# A minibinder against a DUF4369 domain-containing protein

The target is a DUF4369 domain-containing protein from Alloprevotella.

Target sequence: MRVFTTLLLLLISHSINAQQPFKGKFYSKSNHITLVLDLYESSIEVPGYSFLGKMNGYMKGNSSGDLYGVWLIVTHKVQANKATLRFVNDIGADTQEVEFTINSDGTYSYKAIGKNFIKKAIGRRLESIPALLKFELIGD

Starting binder: MSPEETDRIRAQQAKNVVKVTAKVVAAYSKKQGGPLSDARKAELFRAFEQKADEKFQAIKRAAQ

Co-folded model of the target and the binder:
């Protein structure tokens, strides 16, 4: 009886977390990139950019070498399990469209669309990050 | 850092400040359903300009 109640609560918790799949803090361990989103309301303050007010999110590296610049979300669209994100870079002013999709296992697939302008810094050089990444939800 | 390299970096940053400001202004205009005031546009431009200067000073320090 208690085992059924515990399993049911776990299932309910997973269902509740999926109600707003594009709200939270997401991490790509392979590239040390953090993506912070709220695609349901403008609730995100970008660190160091308080003059922008609250936005739908941003993407940055753990260190300056992990990602060149901060990528600010300027438009988004959510259709079922997929979000289309358009970023602008705070340094280079490049734009990037990304598809961000929740998978059945609860992980997220990230796909840069078209030419990939998102780069990391290696010494004096800029190198593209992979166009395909995997993210995990790590917090709200 | 040479004066020529400094001038190149500053020129590129100035161009990028105009571009990033324009893209943010366009997004905010769409979100609110109308144009931003000239005062707000100027405020955003100056704020991005200040961020670019901060990043340039960090580049200079790393080059020492």
């Amino acid at each position: 009886m208690r085992v059924f109640t515990t399993l049911l609560l776990l299932l309910i918790s997973h269902s509740i977390n999926a109600q707003q799949p594009f709200k939270g803090k997401f991490y790509s361990k392979s590239n040390h990139i953090t993506l912070v989103l709220d695609l349901y309301e403008s609730s995100i303050e970008v660190p160091g950019y308080s003059f922008l007010g609250k936005m739908n999110g941003y993407m940055k590296g753990n260190s300056s070498g992990d990602l060149y610049g901060v990528w600010l979300i300027v438009t988004h669209k959510v259709q079922a399990n997929k979000a289309t994100l358009r970023f602008v870079n705070d340094i280079g002013a490049d734009t990037q469209e990304v598809e961000f999709t929740i998978n059945s296992d609860g992980t997220y697939s990230y796909k840069a669309i078209g030419k990939n302008f998102i780069k990391k810094a290696i010494g004096r050089r800029l190198e593209s990050i992979p166009a395909l990444l995997k993210f995990e939800l790590i917090g709200d | 850092m040479s004066p020529e390299e400094t001038d190149r970096i500053r020129a590129q940053q100035a161009k990028n400040v105009v571009k990033v400001t324009a893209k943010v202004v366009a997004a905010y205009s769409k979100k609110q359903g109308g144009p931003l005031s000239d005062a707000r546009k100027a405020e955003l431009f100056r704020a991005f300009e200040q961020k670019a200067d901060e990043k340039f000073q960090a580049i200079k320090r790393a080059a020492q």

All structures here are modeled, and the effects on binding are estimates that no experiment has tested.

## Helix 1 beside the target's strands

The first variant, K23I, is predicted to bind more tightly than the starting design. In helix 1, the binder's Lys23 lies against target Val88 and Thr95 and hydrogen bonds to the backbone of Ala93. Isoleucine gives up that bond and Thr95 to sit against both Val74 and Val88, while binder Asn16 picks up target Ala93. A branched hydrocarbon probably suits the two valines better than a charged chain does. This variant becomes the running best.

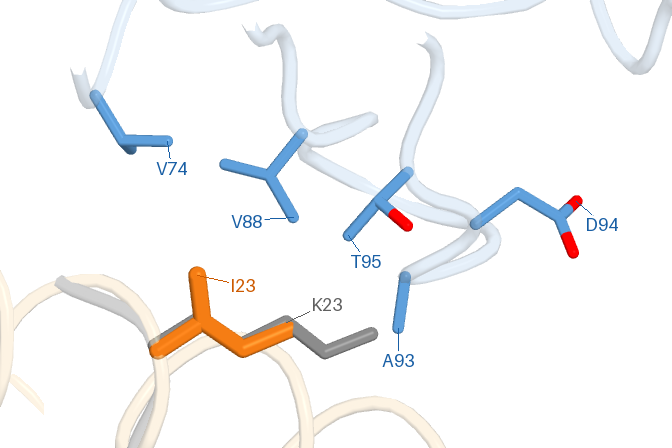
K23I near target Val74, Val88, Ala93 and Thr95, with the old side chain gray, the new one orange and target residues blue. Throughout, dashed lines are the polar contacts of just the one model drawn; the description keeps to bonds found in a majority of the models.

At the same position, I23F brings a predicted loss. The ring keeps target Val88 but trades Val74 for Thr95. Elsewhere, binder Val20 leaves target Ala93 and binder Phe48 leaves target Leu72, although binder Lys55 gains a hydrogen bond to target Tyr49. The extra bulk may unsettle the packing of both helices.

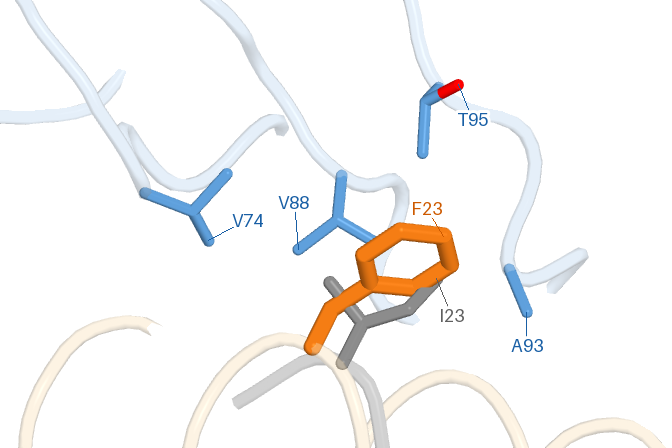
I23F beside target Val74, Val88 and Thr95.

## Helix 2 around target Tyr49 and Phe51

F48M is predicted to be tolerated, with binding about level with the running best. The binder's Phe48 rests against target Phe51, Leu52 and Leu72; methionine touches Tyr49 and Phe51, and binder Lys55 adds a hydrogen bond to that tyrosine. A long, flexible nonpolar chain seems an adequate substitute, but Phe48 stays.

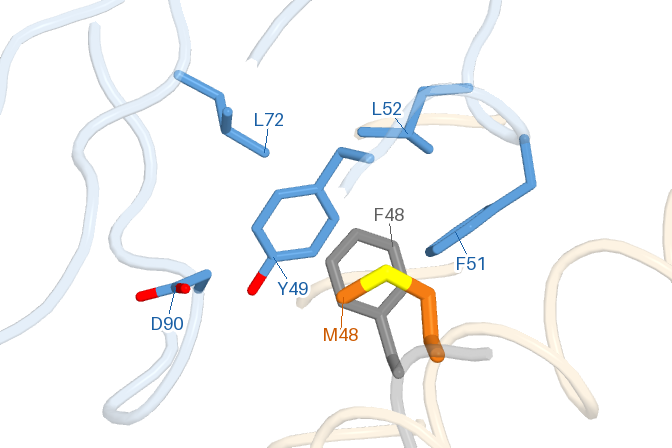
F48M among target Tyr49, Phe51, Leu52 and Leu72.

One turn along, K51Y is predicted to impair binding. The binder's Lys51 runs along target Tyr49 and Phe51 and hydrogen bonds to the backbone of Gly48. Tyrosine bonds to target Tyr49 and Asp90 instead, leaving Gly48 and Phe51. Its new bonds apparently do not repay the loss of the lysine's contacts or charge.

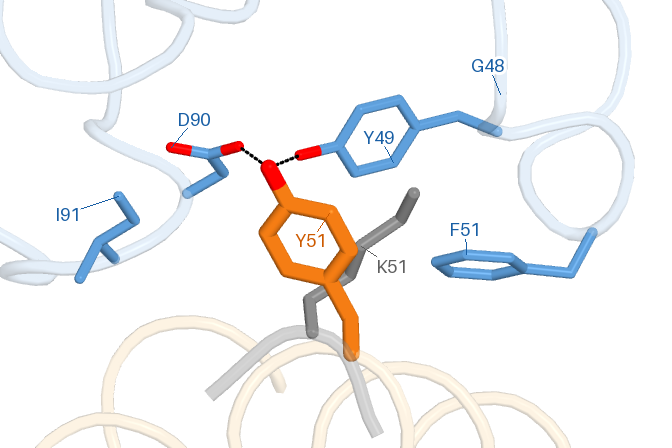
K51Y with target Gly48, Tyr49, Phe51 and Asp90.

A47F leaves predicted binding essentially unchanged. The binder's Ala47 touches only target Phe51, whereas phenylalanine also reaches Tyr49 and Leu52. Target Phe51 gains binder Glu43 as a neighbor but loses binder Phe48, so the added ring may merely redistribute the packing. The change is not kept.

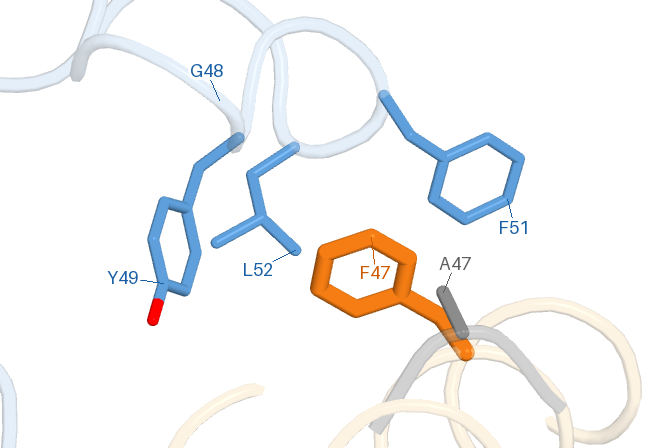
A47F facing target Tyr49, Phe51 and Leu52.

With F48D comes a large predicted loss. The binder's Phe48 sits against target Phe51, Leu52 and Leu72, but the aspartate variant cannot be placed reliably on the target, so its contacts are unknown. Burying a carboxylate among those nonpolar side chains would probably be costly.

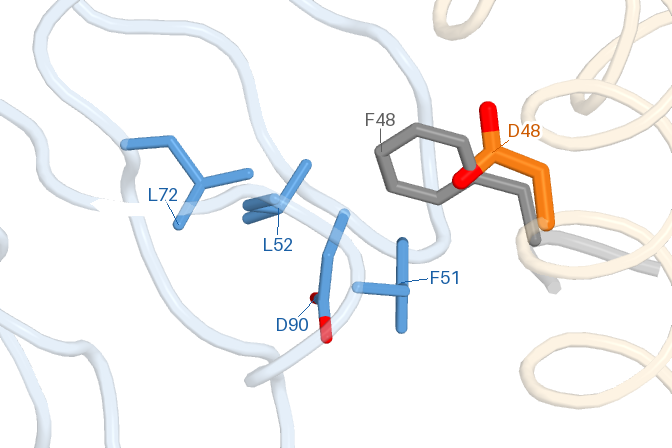
F48D, laid onto the earlier design's pose, near target Phe51, Leu52 and Leu72.

The A47Y variant is predicted to bind more weakly. Tyrosine adds target Tyr49 to alanine's contact with Phe51, and binder Phe48 again loses Phe51. Unlike phenylalanine at position 47, it does not reach target Leu52, which may leave that loss uncompensated.

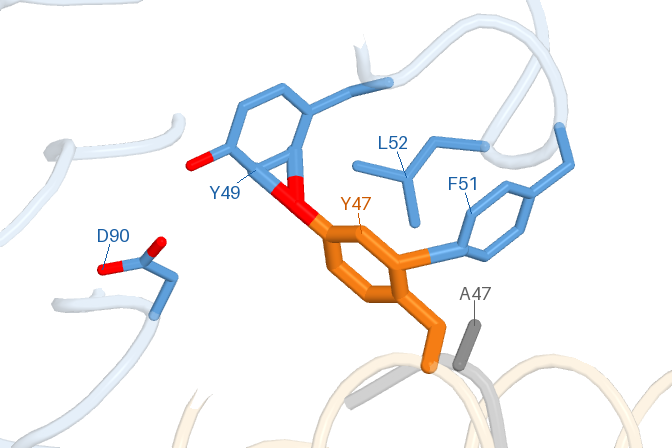
A47Y next to target Tyr49, Phe51 and Leu52.

## Helix 1 along target Val88 to Ala93

I23T makes no appreciable difference to predicted binding, and Ile23 is retained. Threonine keeps target Val88 and lets go of Val74, so the Val74 contact alone is unlikely to explain isoleucine's advantage over lysine. The compact, beta-branched shape that threonine shares with isoleucine may matter more.

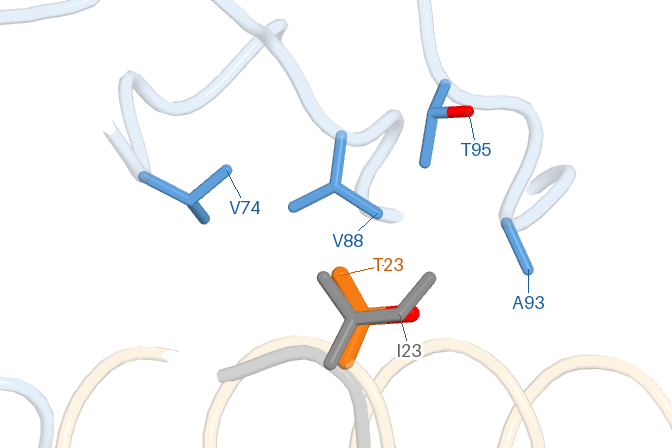
I23T alongside target Val74 and Val88.

K19W is predicted to diminish binding sharply. The binder's Lys19 leans on target Ala93; tryptophan does too, and adds a hydrogen bond to its backbone. Binder Asn16 gains packing against target Ile91, but binder Val20 loses Ala93. The indole may crowd its neighbors, though the contacts hardly account for so large an effect.

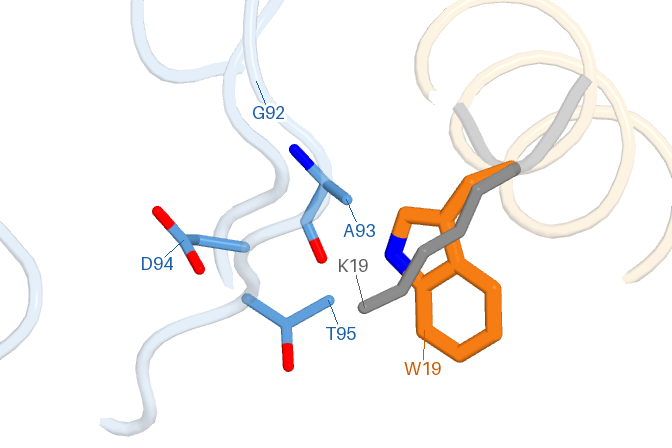
K19W by target Gly92, Ala93 and Asp94.

N16D is predicted to be severely damaging. The binder's Asn16 hydrogen bonds to the backbone of target Ile91 and nestles against Gly92 and Ala93, whereas aspartate retains only Gly92. The two side chains are nearly the same shape, so the likely cause is chemical: aspartate lacks the amide donor and brings a charge close to the loop.

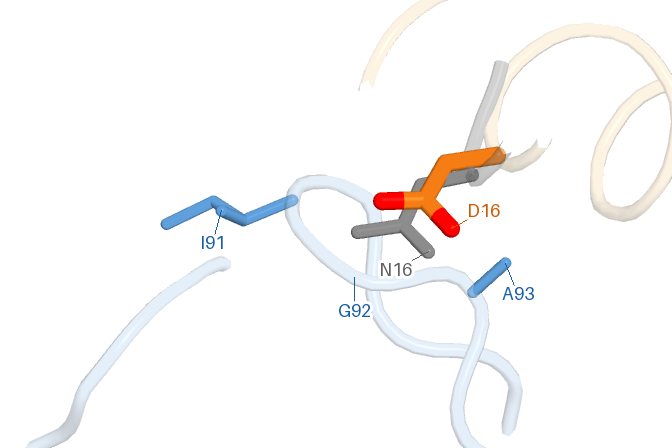
N16D at target Ile91, Gly92 and Ala93.

## The patch at target Phe51, Leu52 and Leu72

The F48I variant is predicted to bind much more weakly. Of phenylalanine's target partners, isoleucine keeps Phe51 and loses Leu52 and Leu72, and binder Val20 also comes away from target Val88. Methionine loses the same leucines without a predicted penalty, but it reaches Tyr49. Isoleucine is probably too short and rigid to compensate in that way.

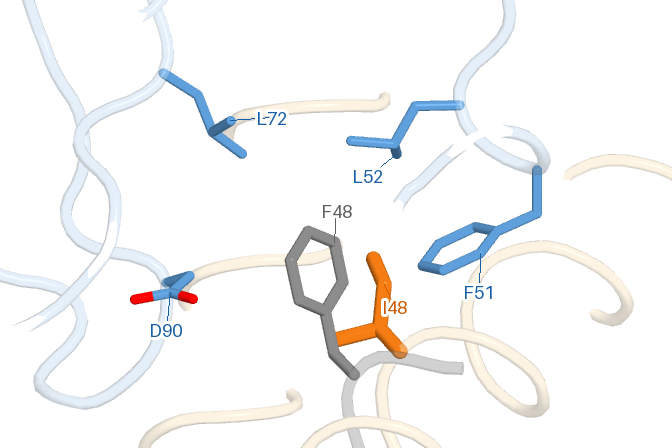
F48I amid target Phe51, Leu52 and Leu72.

## Along helix 1 from its N-terminal end

E5Y is predicted to be neutral and is not carried forward. The binder's Glu5 only grazes target Arg124, and tyrosine makes no lasting contact, as one would expect at the fringe of the interface.

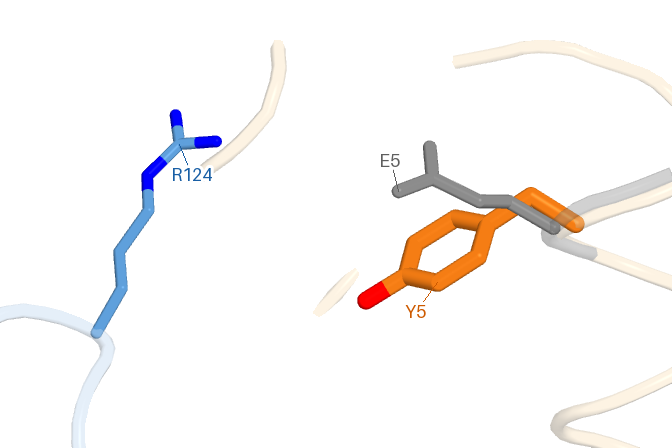
E5Y and target Arg124.

For N16M, the result is a predicted loss. Methionine touches target Gly92 but lacks asparagine's bond to the Ile91 backbone and its contact with Ala93. A hydrogen bond appears between binder Lys55 and target Tyr49, apparently without making up the difference.

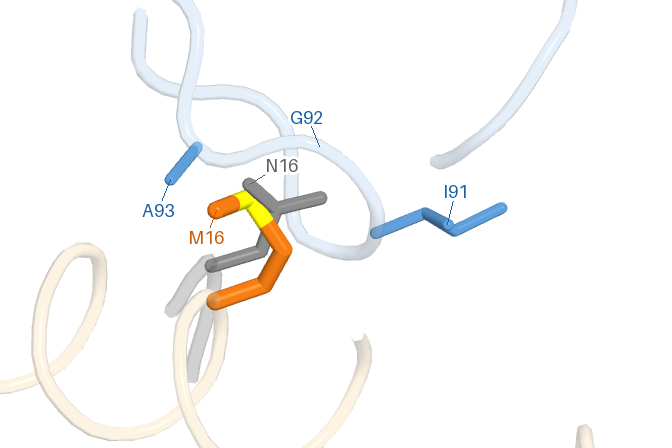
N16M opposite target Ile91, Gly92 and Ala93.

N16I is predicted to impair binding greatly. Isoleucine lies against target Ile91 and Gly92, but the backbone bond and the Ala93 contact are gone again. Every replacement tried for binder Asn16 shares those losses, which suggests that nonpolar packing cannot stand in for a well-placed amide.

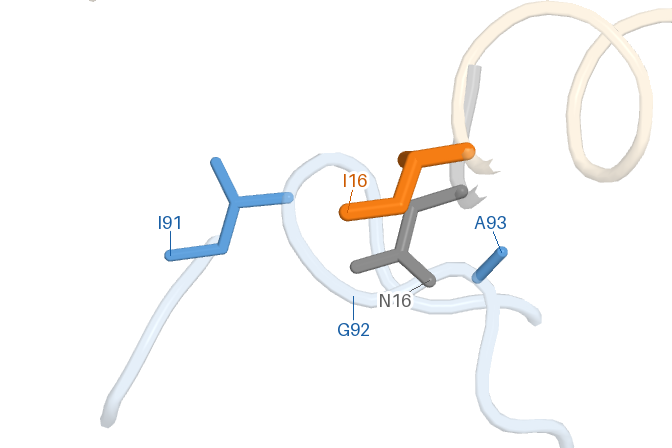
N16I near target Ile91, Gly92 and Ala93.

Farther along the helix, I23M is predicted to diminish binding. Like phenylalanine, methionine keeps target Val88, exchanges Val74 for Thr95, and costs binder Val20 its contact with target Ala93. Lysine also extends to Thr95, so longer side chains seem to overshoot a site that isoleucine and threonine fit.

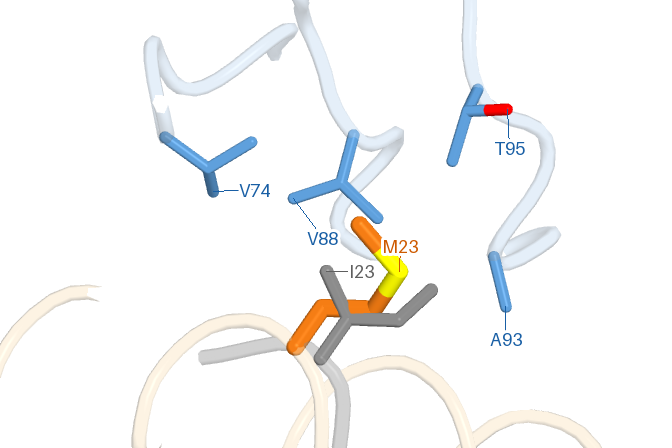
I23M with target Val74, Val88, Ala93 and Thr95.

## Helix 2 beside target Tyr68, Ile91 and Phe51

K55H yields a predicted gain. In the running best, binder Lys55 lies against target Tyr68 and Ile91, and histidine has the same partners, so the contacts do not explain the result. Perhaps a compact, mostly uncharged ring is easier to settle against them. The running best now carries K23I and K55H.

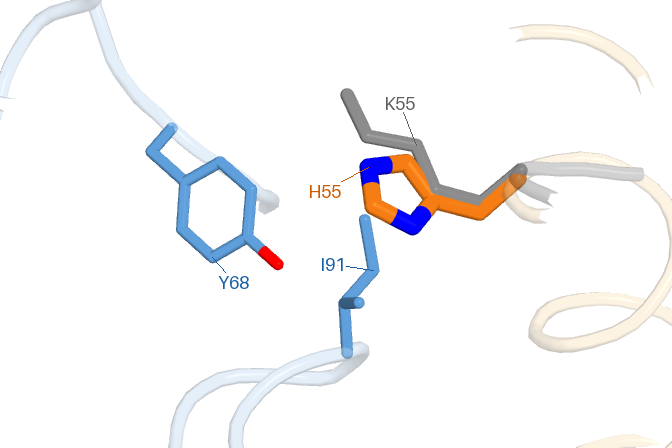
K55H beside target Tyr68 and Ile91.

On that background, A47G is predicted to improve binding. Alanine rests on target Phe51, which glycine scarcely brushes. Meanwhile binder Arg40 gains a hydrogen bond to the backbone of target Leu52, and binder Leu44 packs against that leucine, while binder Tyr28 loses its packing with target Leu52 and Met55. Glycine usually destabilizes a helix, but removing the methyl group may let helix 2 sit closer to the target. The change is kept.

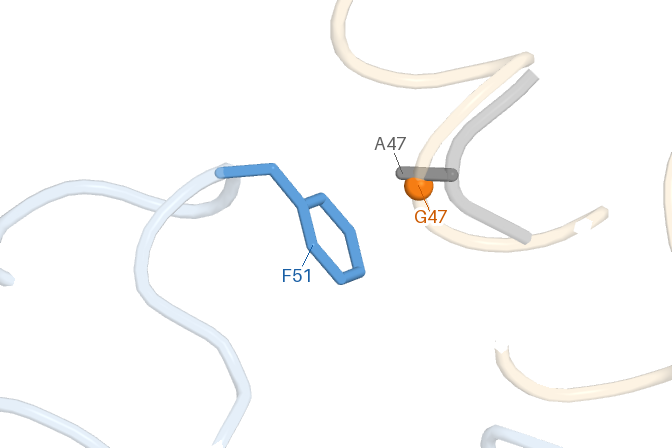
A47G next to target Phe51.

## The complete interface

The best design overall combines K23I, A47G and K55H. Its interface is modeled with confidence, and it is predicted to bind far more tightly than the starting design.

Final binder: MSPEETDRIRAQQAKNVVKVTAIVVAAYSKKQGGPLSDARKAELFRGFEQKADEHFQAIKRAAQ

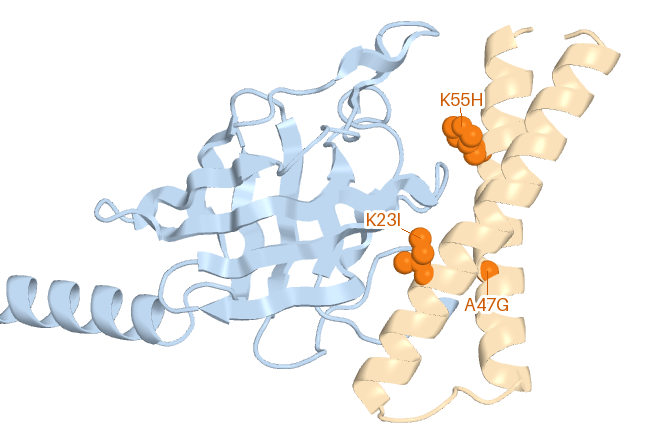
The final complex, with the target pale blue, the binder pale orange, and the changes K23I, A47G and K55H as orange spheres.

On binder helix 1, the predictions favor asparagine at 16, bonded to the backbone of target Ile91, and a compact beta-branched residue at 23 against target Val88. Between them, Lys19 and Val20 cover target Ala93. On helix 2, they favor phenylalanine or methionine at 48 by target Phe51, lysine at 51 along target Tyr49 and Phe51, histidine at 55 against target Tyr68 and Ile91, and glycine at 47. Binder Val20, Ala27 and Leu44 supply nonpolar packing, and Tyr28, Lys31 and Arg40 supply hydrogen bonds, though no variant probes these positions.

The predictions disfavor acidic or nonpolar replacements at binder position 16, tryptophan at 19, long or bulky chains at 23, aspartate or isoleucine at 48, and tyrosine at 47 or 51. Against this target, a side chain that fits while preserving its neighbors' packing is generally predicted to do more for binding than a larger one that adds contacts of its own.